User: What chemical problem does this site on a bacterial family 2 glycosyl transferase pose for a 67-residue minibinder?

Expert: It combines an exposed strand edge, whose backbone offers hydrogen bonds, with hydrophobic side chains lying among charged ones. A binder has to cover the greasy patches while leaving polar groups a partner or access to water. Every structure here is a model, and each effect on binding comes from calculation rather than experiment.

User: Here is the target: MKNDLIKPLSPRVLVAGVYLSDKKNLAPHISRTLADSKDWAVEQRWISLGESPPDPDIAPYTARVVDKPSPKFFLLNQLLKQIDLRDFEYLIVSDDDIQLPEGFLDRYLALVLRHDFALAQPARTHDSYIDHRFVEQLDGIDARRTRFVEIGPLFSLHRAAYDYFLPFDEASPMGWGNDFVWPVLAEKHNLKMGIVDAAPVAHNLRKPVAYYNYGTNADAMRNYLAARPHLSRKDAFFILESYVC

And the starting binder: MDEIVIRNYQQNEDGRIVRFEAQITDEDGEVDTIPVEVELDPDEDPADAPQQIPRYVEIARERRRRR

Structure prediction before any mutation:
């Protein structure tokens, strides 16, 4: 469409994600739902991790197939370095195991844009697996400005934040610990963070990965945090503003 | 239509006292800030208090109208 004189071009969003091809996942659902947007021109780049071939419904959006174990941030960095991110107003990073409501992207980004969140997430539905109750949906609240955003299962970055958060720090190969590091970076650079309560996502497909070597991962997270300015849990779980109705 | 923004939400150490300011901006741009302080009922879980923010605001607005 080189000469579209009738309509202005929609602003652009890049969706980046990794899905586990060998496990039940919702990547086709997520891809379809995010693409269903009136307000945004959505491009998607997914990485298939596993030995199974990509599902036909997401194969056109699968930029890379990886059949060996690889850390999520390493994969995402390799994907993103080949993309001129400055062309996209928002980057959305998504895991593969959430359910999105119909019309999610327009509703979510309208509130992100309205409240100027440079780093944001949707709230979690009340019936989700939730690591931190802080991110559970608050009924009757549109959005909250916070000092805490989870680094999964879905978050967004505005392009004003790209230079501060990208490339992802591979010293945390799965992103663990950044929930407490990134608020310090955001505040240092006068960037707002928030949770969008009016567009919640459900996270109840797969149990958290409790059978992995959790002790080793906890040690890695502890070492990562020890080397960097970060918030305590008490300081991070803080609502600066809530926007009612 | 009023815009309502909650600021400085806090719970005390045992979580049973909730404090915040409800900043209400009317259609003319006039701002009224209502201080809200709520002591939770004994059967209320302090962890659920943020779920009640809209209710606490409405109670506070009603009390302000009665004065």
């Amino acid at each position: 469409m080189k000469n579209d004189l009738i309509k202005p071009l929609s602003p652009r969003v890049l969706v980046a994600g990794v899905y586990l091809s060998d496990k039940k996942n919702l990547a086709p659902h997520i891809s379809r739902t995010l693409a269903d947007s009136k307000d945004w021109a959505v491009e998607q780049r997914w990485i298939s991790l596993g030995e199974s071939p990509p599902d036909p419904d997401i194969a056109p959006y699968t930029a890379r197939v990886v059949d060996k174990p690889s850390p999520k941030f390493f994969l995402l960095n390799q994907l993103l370095k080949q993309i001129d991110l400055r062309d996209f107003e928002y980057l959305i990073v998504s895991d593969d195991d959430i359910q999105l409501p119909e019309g999610f992207l327009d509703r979510y980004l309208a509130l992100v844009l309205r409240h100027d969140f440079a780093l944001a997430q949707p709230a979690r539905t009340h019936d989700s697996y939730i690591d931190h109750r802080f991110v559970e949906q608050l009924d009757g609240i549109d959005a909250r400005r916070t000092r805490f955003v989870e680094i999964g299962p879905l978050f967004s970055l505005h392009r004003a934040a790209y230079d501060y958060f990208l490339p992802f720090d591979e010293a945390s190969p799965m992103g663990w610990g950044n929930d407490f590091v990134w608020p310090v970076l955001a505040e240092k650079h006068n960037l707002k963070m928030g949770i969008v309560d009016a567009a919640p996502v459900a996270h109840n497909l797969r149990k958290p990965v409790a059978y992995y070597n959790y002790g080793t991962n906890a040690d890695a997270m502890r070492n990562y945090l020890a080397a960097r300015p970060h918030l305590s849990r008490k300081d991070a779980f803080f609502i600066l503003e809530s926007y009612v109705c | 239509m009023d815009e309502i923004v909650i600021r400085n939400y806090q719970q005390n150490e045992d979580g049973r006292i909730v404090r915040f300011e409800a900043q209400i901006t009317d259609e003319d741009g006039e701002v009224d800030t209502i201080p809200v302080e709520v002591e939770l009922d004994p059967d209320e879980d302090p962890a659920d208090a943020p779920q009640q923010i809209p209710r606490y605001v409405e109670i506070a607005r009603e009390r302000r109208r009665r004065r």

How do they meet?

Expert: Binder residues are numbered up to 67, and all target residues discussed are above 100. On the binder's first strand, I4 and I6 form backbone hydrogen bonds with target V244 and S242, V5 rests against Y243, and E3 and R7 make salt bridges with R114 and E241. Loop residue D48 pairs with R133. In the binder's helix, P50 and Q51 lie against L138, Q51 hydrogen-bonds to the Q137 and D139 backbone, and P54 meets G140 and I141.

User: With that as the parent sequence, what do R7Q and D48N do?

Expert: Predicted binding is weaker. The salt bridges to E241 and R133 both become hydrogen bonds. Loop residue D45 picks up R133, but the neutral amides probably sacrifice useful electrostatic attraction.

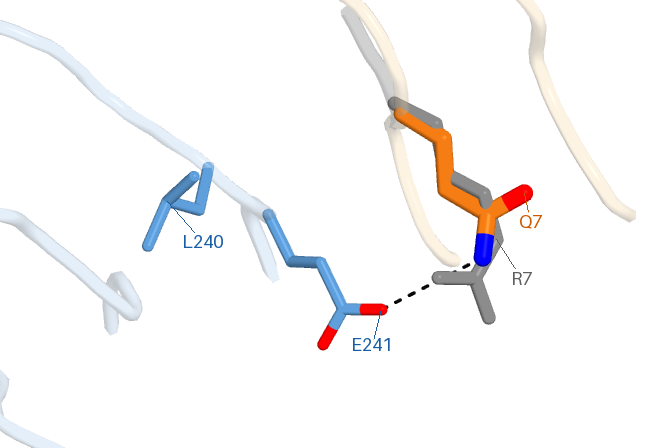
R7Q near target L240 and E241, with the old side chain gray, the new one orange and target residues blue. Throughout, dashed lines are the polar contacts of just the one model drawn; the text follows the consensus of the predictions, so the two can differ.

User: How about I6V, D48S and Q51K?

Expert: They are strongly disfavored by the calculation. The substitutions shorten a strand side chain, remove a partner for R133 and put a positive charge nearby, but the model cannot place this binder reliably, so the cause is unclear.

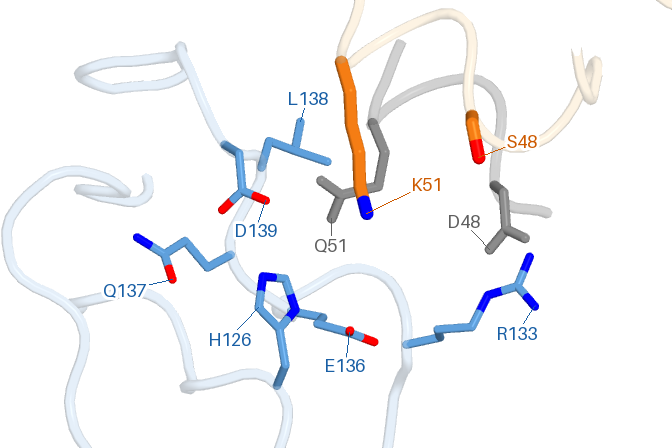
Q51K and D48S with target R133 and E136 through D139.

User: And I6K with Q51F?

Expert: That pair comes out far behind in the prediction, with no dependable binding geometry. Lysine may suit the contact with V244 poorly, and phenylalanine lacks glutamine's hydrogen-bonding amide.

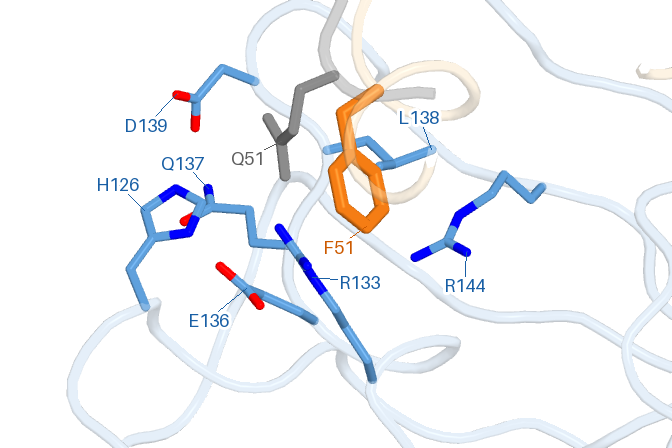
Q51F laid onto the parent's pose, near target R133, Q137, L138 and D139.

User: What happens with I4W and V5L?

Expert: Predicted binding is much weaker. Larger side chains might crowd the strand pairing at V244 and Y243, though the placement is too uncertain to tell.

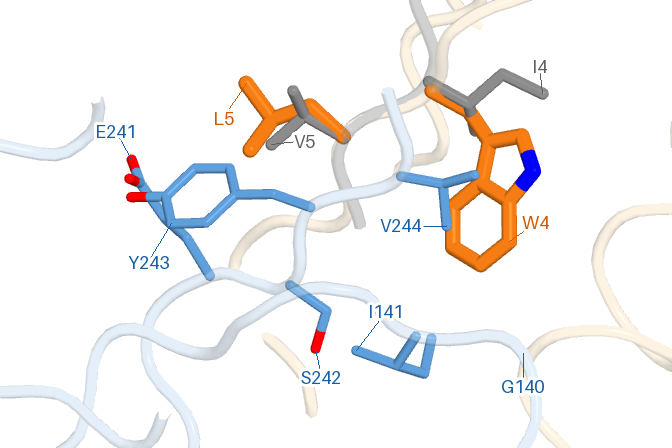
I4W and V5L beside target E241 through V244.

User: What about E3Q, I4M and P50W?

Expert: The calculation heavily disfavors them. They remove the charge facing R114, put a flexible side chain by V244 and add bulk near L138. Without a trustworthy pose, their effects cannot be separated.

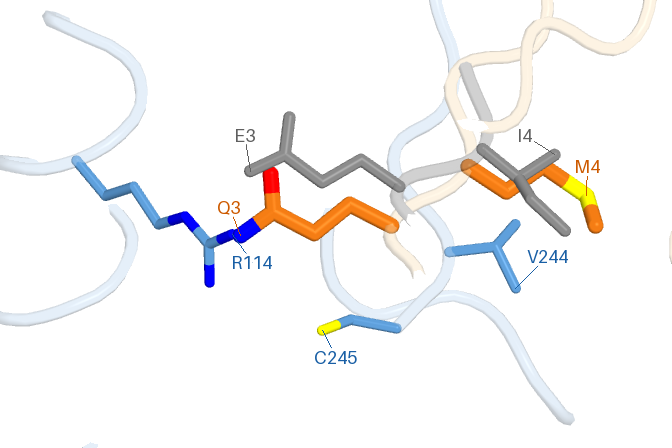
I4M and E3Q near target R114, V244 and C245.

User: How do Y9I, F20L and Q51R fare?

Expert: They come out behind in the prediction. R51 gains a salt bridge with E136 but approaches the like-charged R133, while I4 and I6 lose their packing against V244 and P50 leaves L138. Those costs may outweigh the new bridge. Loop position 9 only grazes the target either way, and position 20, on the second strand, makes no lasting contact.

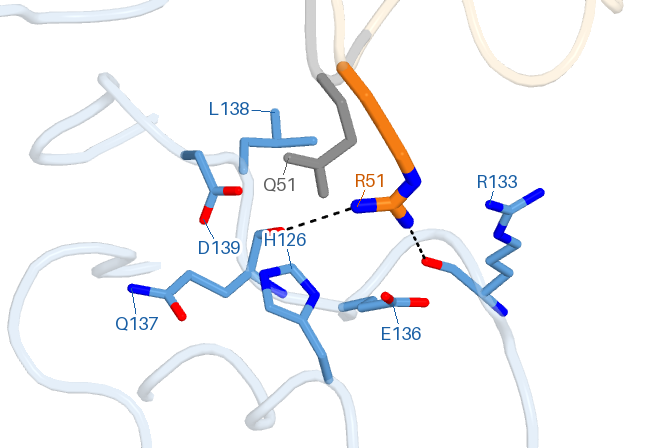
Q51R among target R133, E136, Q137 and L138.

User: What does a trial of I6V, D45H and Q51I give?

Expert: Much weaker predicted binding, and no settled pose. Position 6 gets smaller, an acid near R133 disappears and position 51 loses its amide. Any of these could contribute.

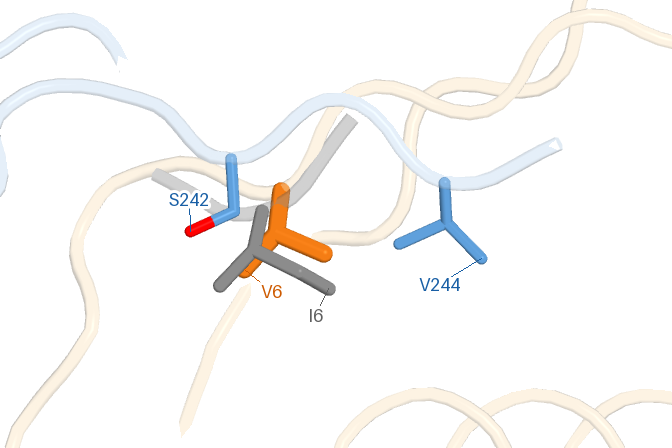
I6V beside target S242 and V244.

User: And N8K, P50W and R64Y?

Expert: Predicted binding is stronger, and this becomes the parent sequence. Where proline met only L138, W50 reaches across R133, F134, L138 and I239. Its broad ring plausibly suits both the hydrophobic residues and the arginine's flat face.

The binder shifts, bringing Y9 against F238 and I53 against I141 and I239. I4 and I6 give up their packing with V244, and Q51 its bond to Q137. Loop residue K8 merely brushes L240, and helix residue Y64 has no stable contact. Tryptophan is the likeliest contributor, but it is not isolated, and it did not rescue E3Q and I4M earlier.

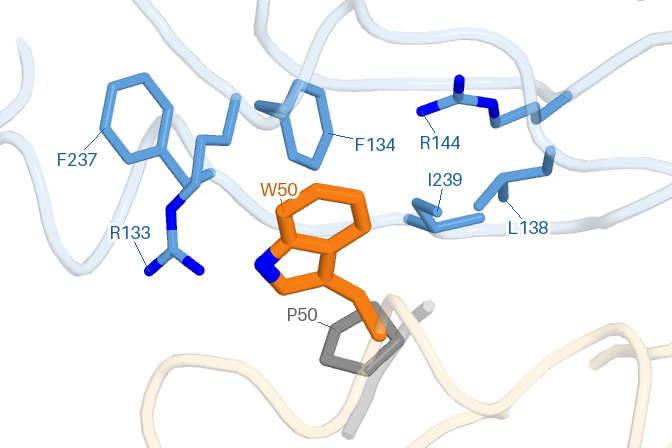
P50W near target R133, F134, L138 and I239, with the old binder laid onto the new pose.

User: What do Y9M and D48E do to this parent?

Expert: They fall far behind in the prediction, and the binder's position becomes uncertain. Methionine removes the aromatic ring beside F238, while glutamate lengthens the acid paired with R133, so ring shape or side-chain reach may matter.

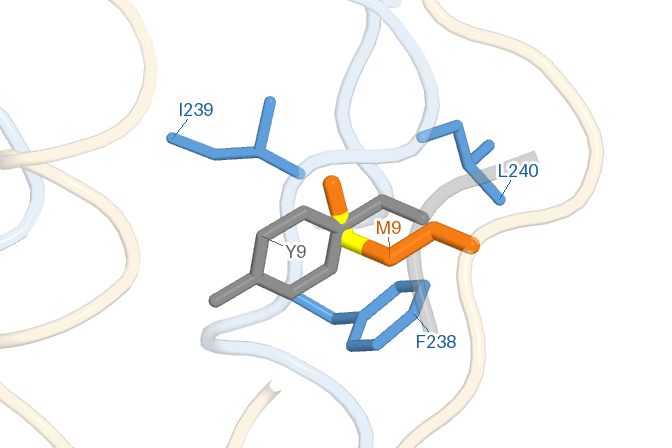
Y9M laid onto the parent's pose, near target F238, I239 and L240.

User: How about V5I, W50P and R61L?

Expert: These are strongly disfavored by the calculation. Proline only skims L138, and the Y9 and I53 contacts vanish too, suggesting that tryptophan supports the wider interface. I5 adds contact with E241, evidently too little to compensate. Helix position 61 loses a faint touch on V244.

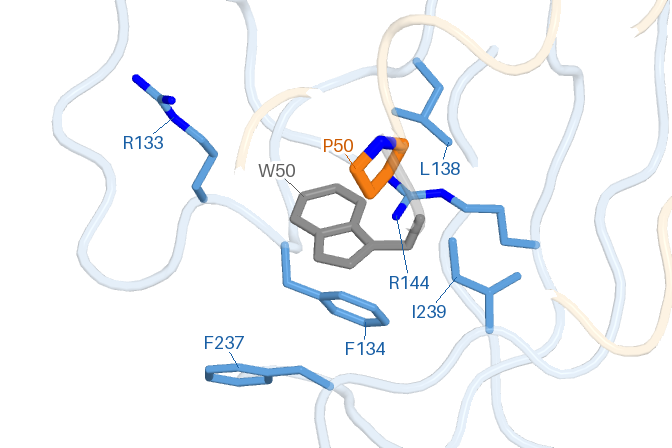
W50P beside target R133, F134, L138 and I239.

User: What about I4L and N12S?

Expert: The pair comes out ahead in the prediction and is carried forward as the parent sequence. The contacts do not explain why. L4 keeps the backbone bond to V244, loop position 12 has no persistent contact, and the packing of R7 with E241 and of I53 with I239 is lost.

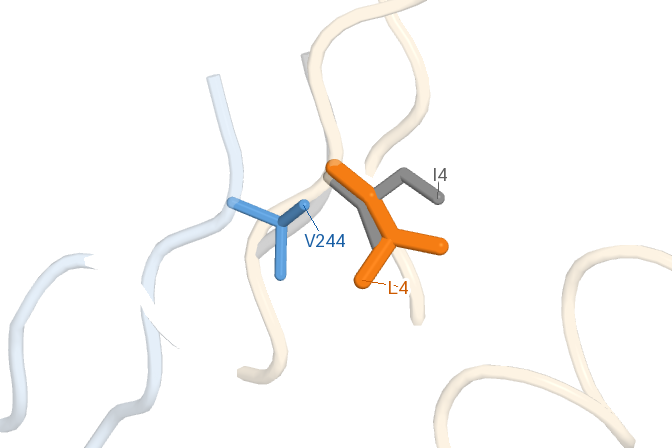
I4L beside target V244.

User: And L4I, I6T and Y9K?

Expert: Predicted binding is much weaker. The strand's backbone bonds survive, and T6 adds a hydrogen bond to S242. However, K9 leaves F238, which K8 now meets, and helix residue V57 loses V244. A surface hydrogen bond, competing with water, may not repay the lost hydrophobic contact.

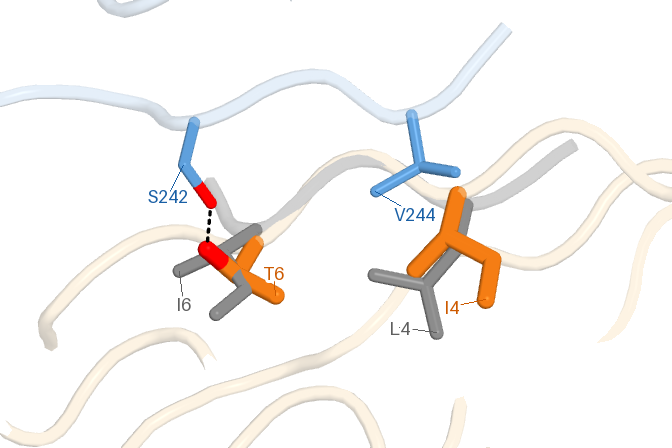
I6T and L4I near target S242 and V244.

User: What happens with E3K, L4E and Q11L?

Expert: The calculation disfavors them by a wide margin. The charge reversal at position 3 ends the salt bridge with R114. E4 keeps the backbone bond but puts an acid near hydrophobic V244, a likely further cost. Loop position 11 loses a glancing contact with F238.

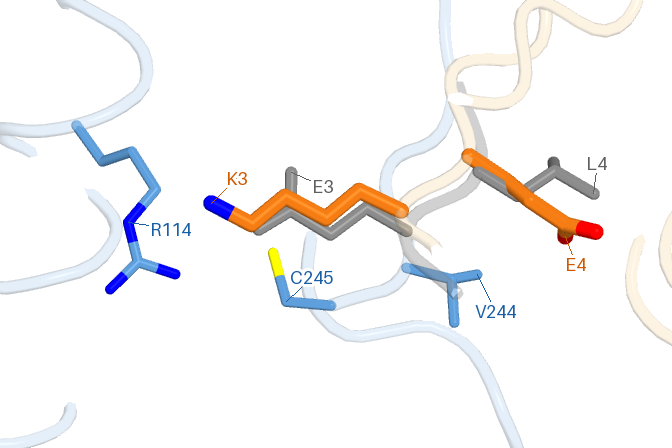
L4E and E3K near target R114, V244 and C245.

User: How do E3Y, L4I and Q11L compare with the parent?

Expert: They come out far behind in the prediction. Y3 lies against R114, V244 and C245 but cannot form the salt bridge, suggesting that charge matters more here than coverage. I4 keeps its backbone bond and L11 again leaves F238. Either could share the blame.

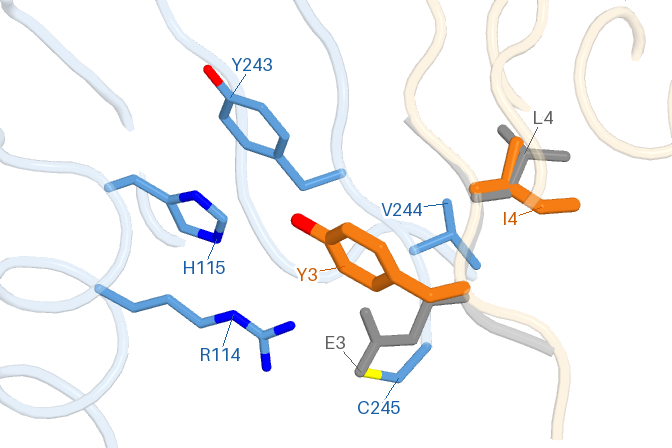
E3Y and L4I with target R114, V244 and C245.

User: What about R7L, K8Q and Q51L?

Expert: Predicted binding is weaker. L7 touches E241 but cannot pair with its charge, a plausible cost that echoes R7Q. L51 settles closer against R133, I53 regains I239, and position 8 still just brushes L240.

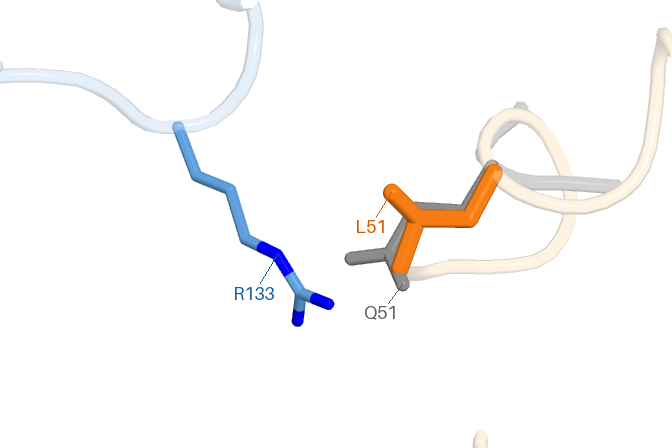
Q51L beside target R133.

User: And L4I, K8N and W50P?

Expert: The set is heavily disfavored by the calculation. Proline gives up tryptophan's contacts with R133, F134 and I239. The E3 salt bridge, the Y9 packing and position 4's backbone bond also go, while position 8 stays marginal. Both ends of the interface appear to loosen.

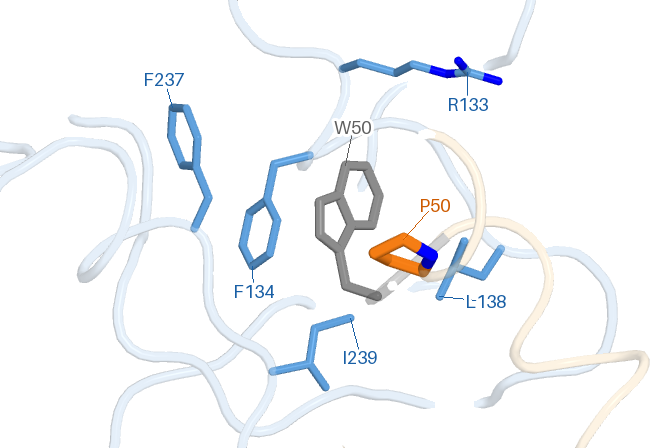
W50P near target R133, F134, L138 and I239.

User: Which design is best overall?

Expert: The one carrying I4L, N8K, N12S, P50W and R64Y. Its predicted binding is much stronger than the starting binder's, and its interface is modelled with confidence.

Its sequence is: MDELVIRKYQQSEDGRIVRFEAQITDEDGEVDTIPVEVELDPDEDPADAWQQIPRYVEIARERYRRR

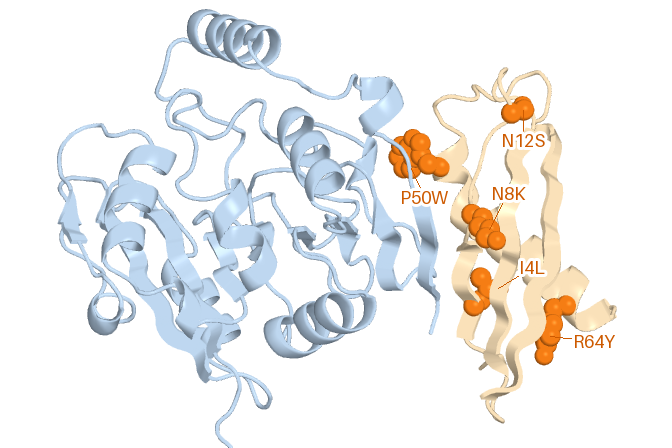
The final complex, with the target pale blue, the binder pale orange and side chains that differ from the start as orange spheres.

User: What does this target want from a binder?

Expert: The predictions favor a strand paired to target V244 and S242 through L4 and I6, with V5 against Y243. Complementary charges flank it: an acid at position 3 for R114 and an arginine at 7 for E241. They also favor a large aromatic at 50 for R133, F134 and I239, and a ring at 9 for F238. Nonpolar I53, P54 and V57 cover I141, L138 and V244, respectively.

Designs fare worse in the calculation when they remove those flanking charges, put charged or polar side chains at 4 or 6, lose the ring at 9 or return to proline at 50. Since every trial combines substitutions, each preference remains an inference.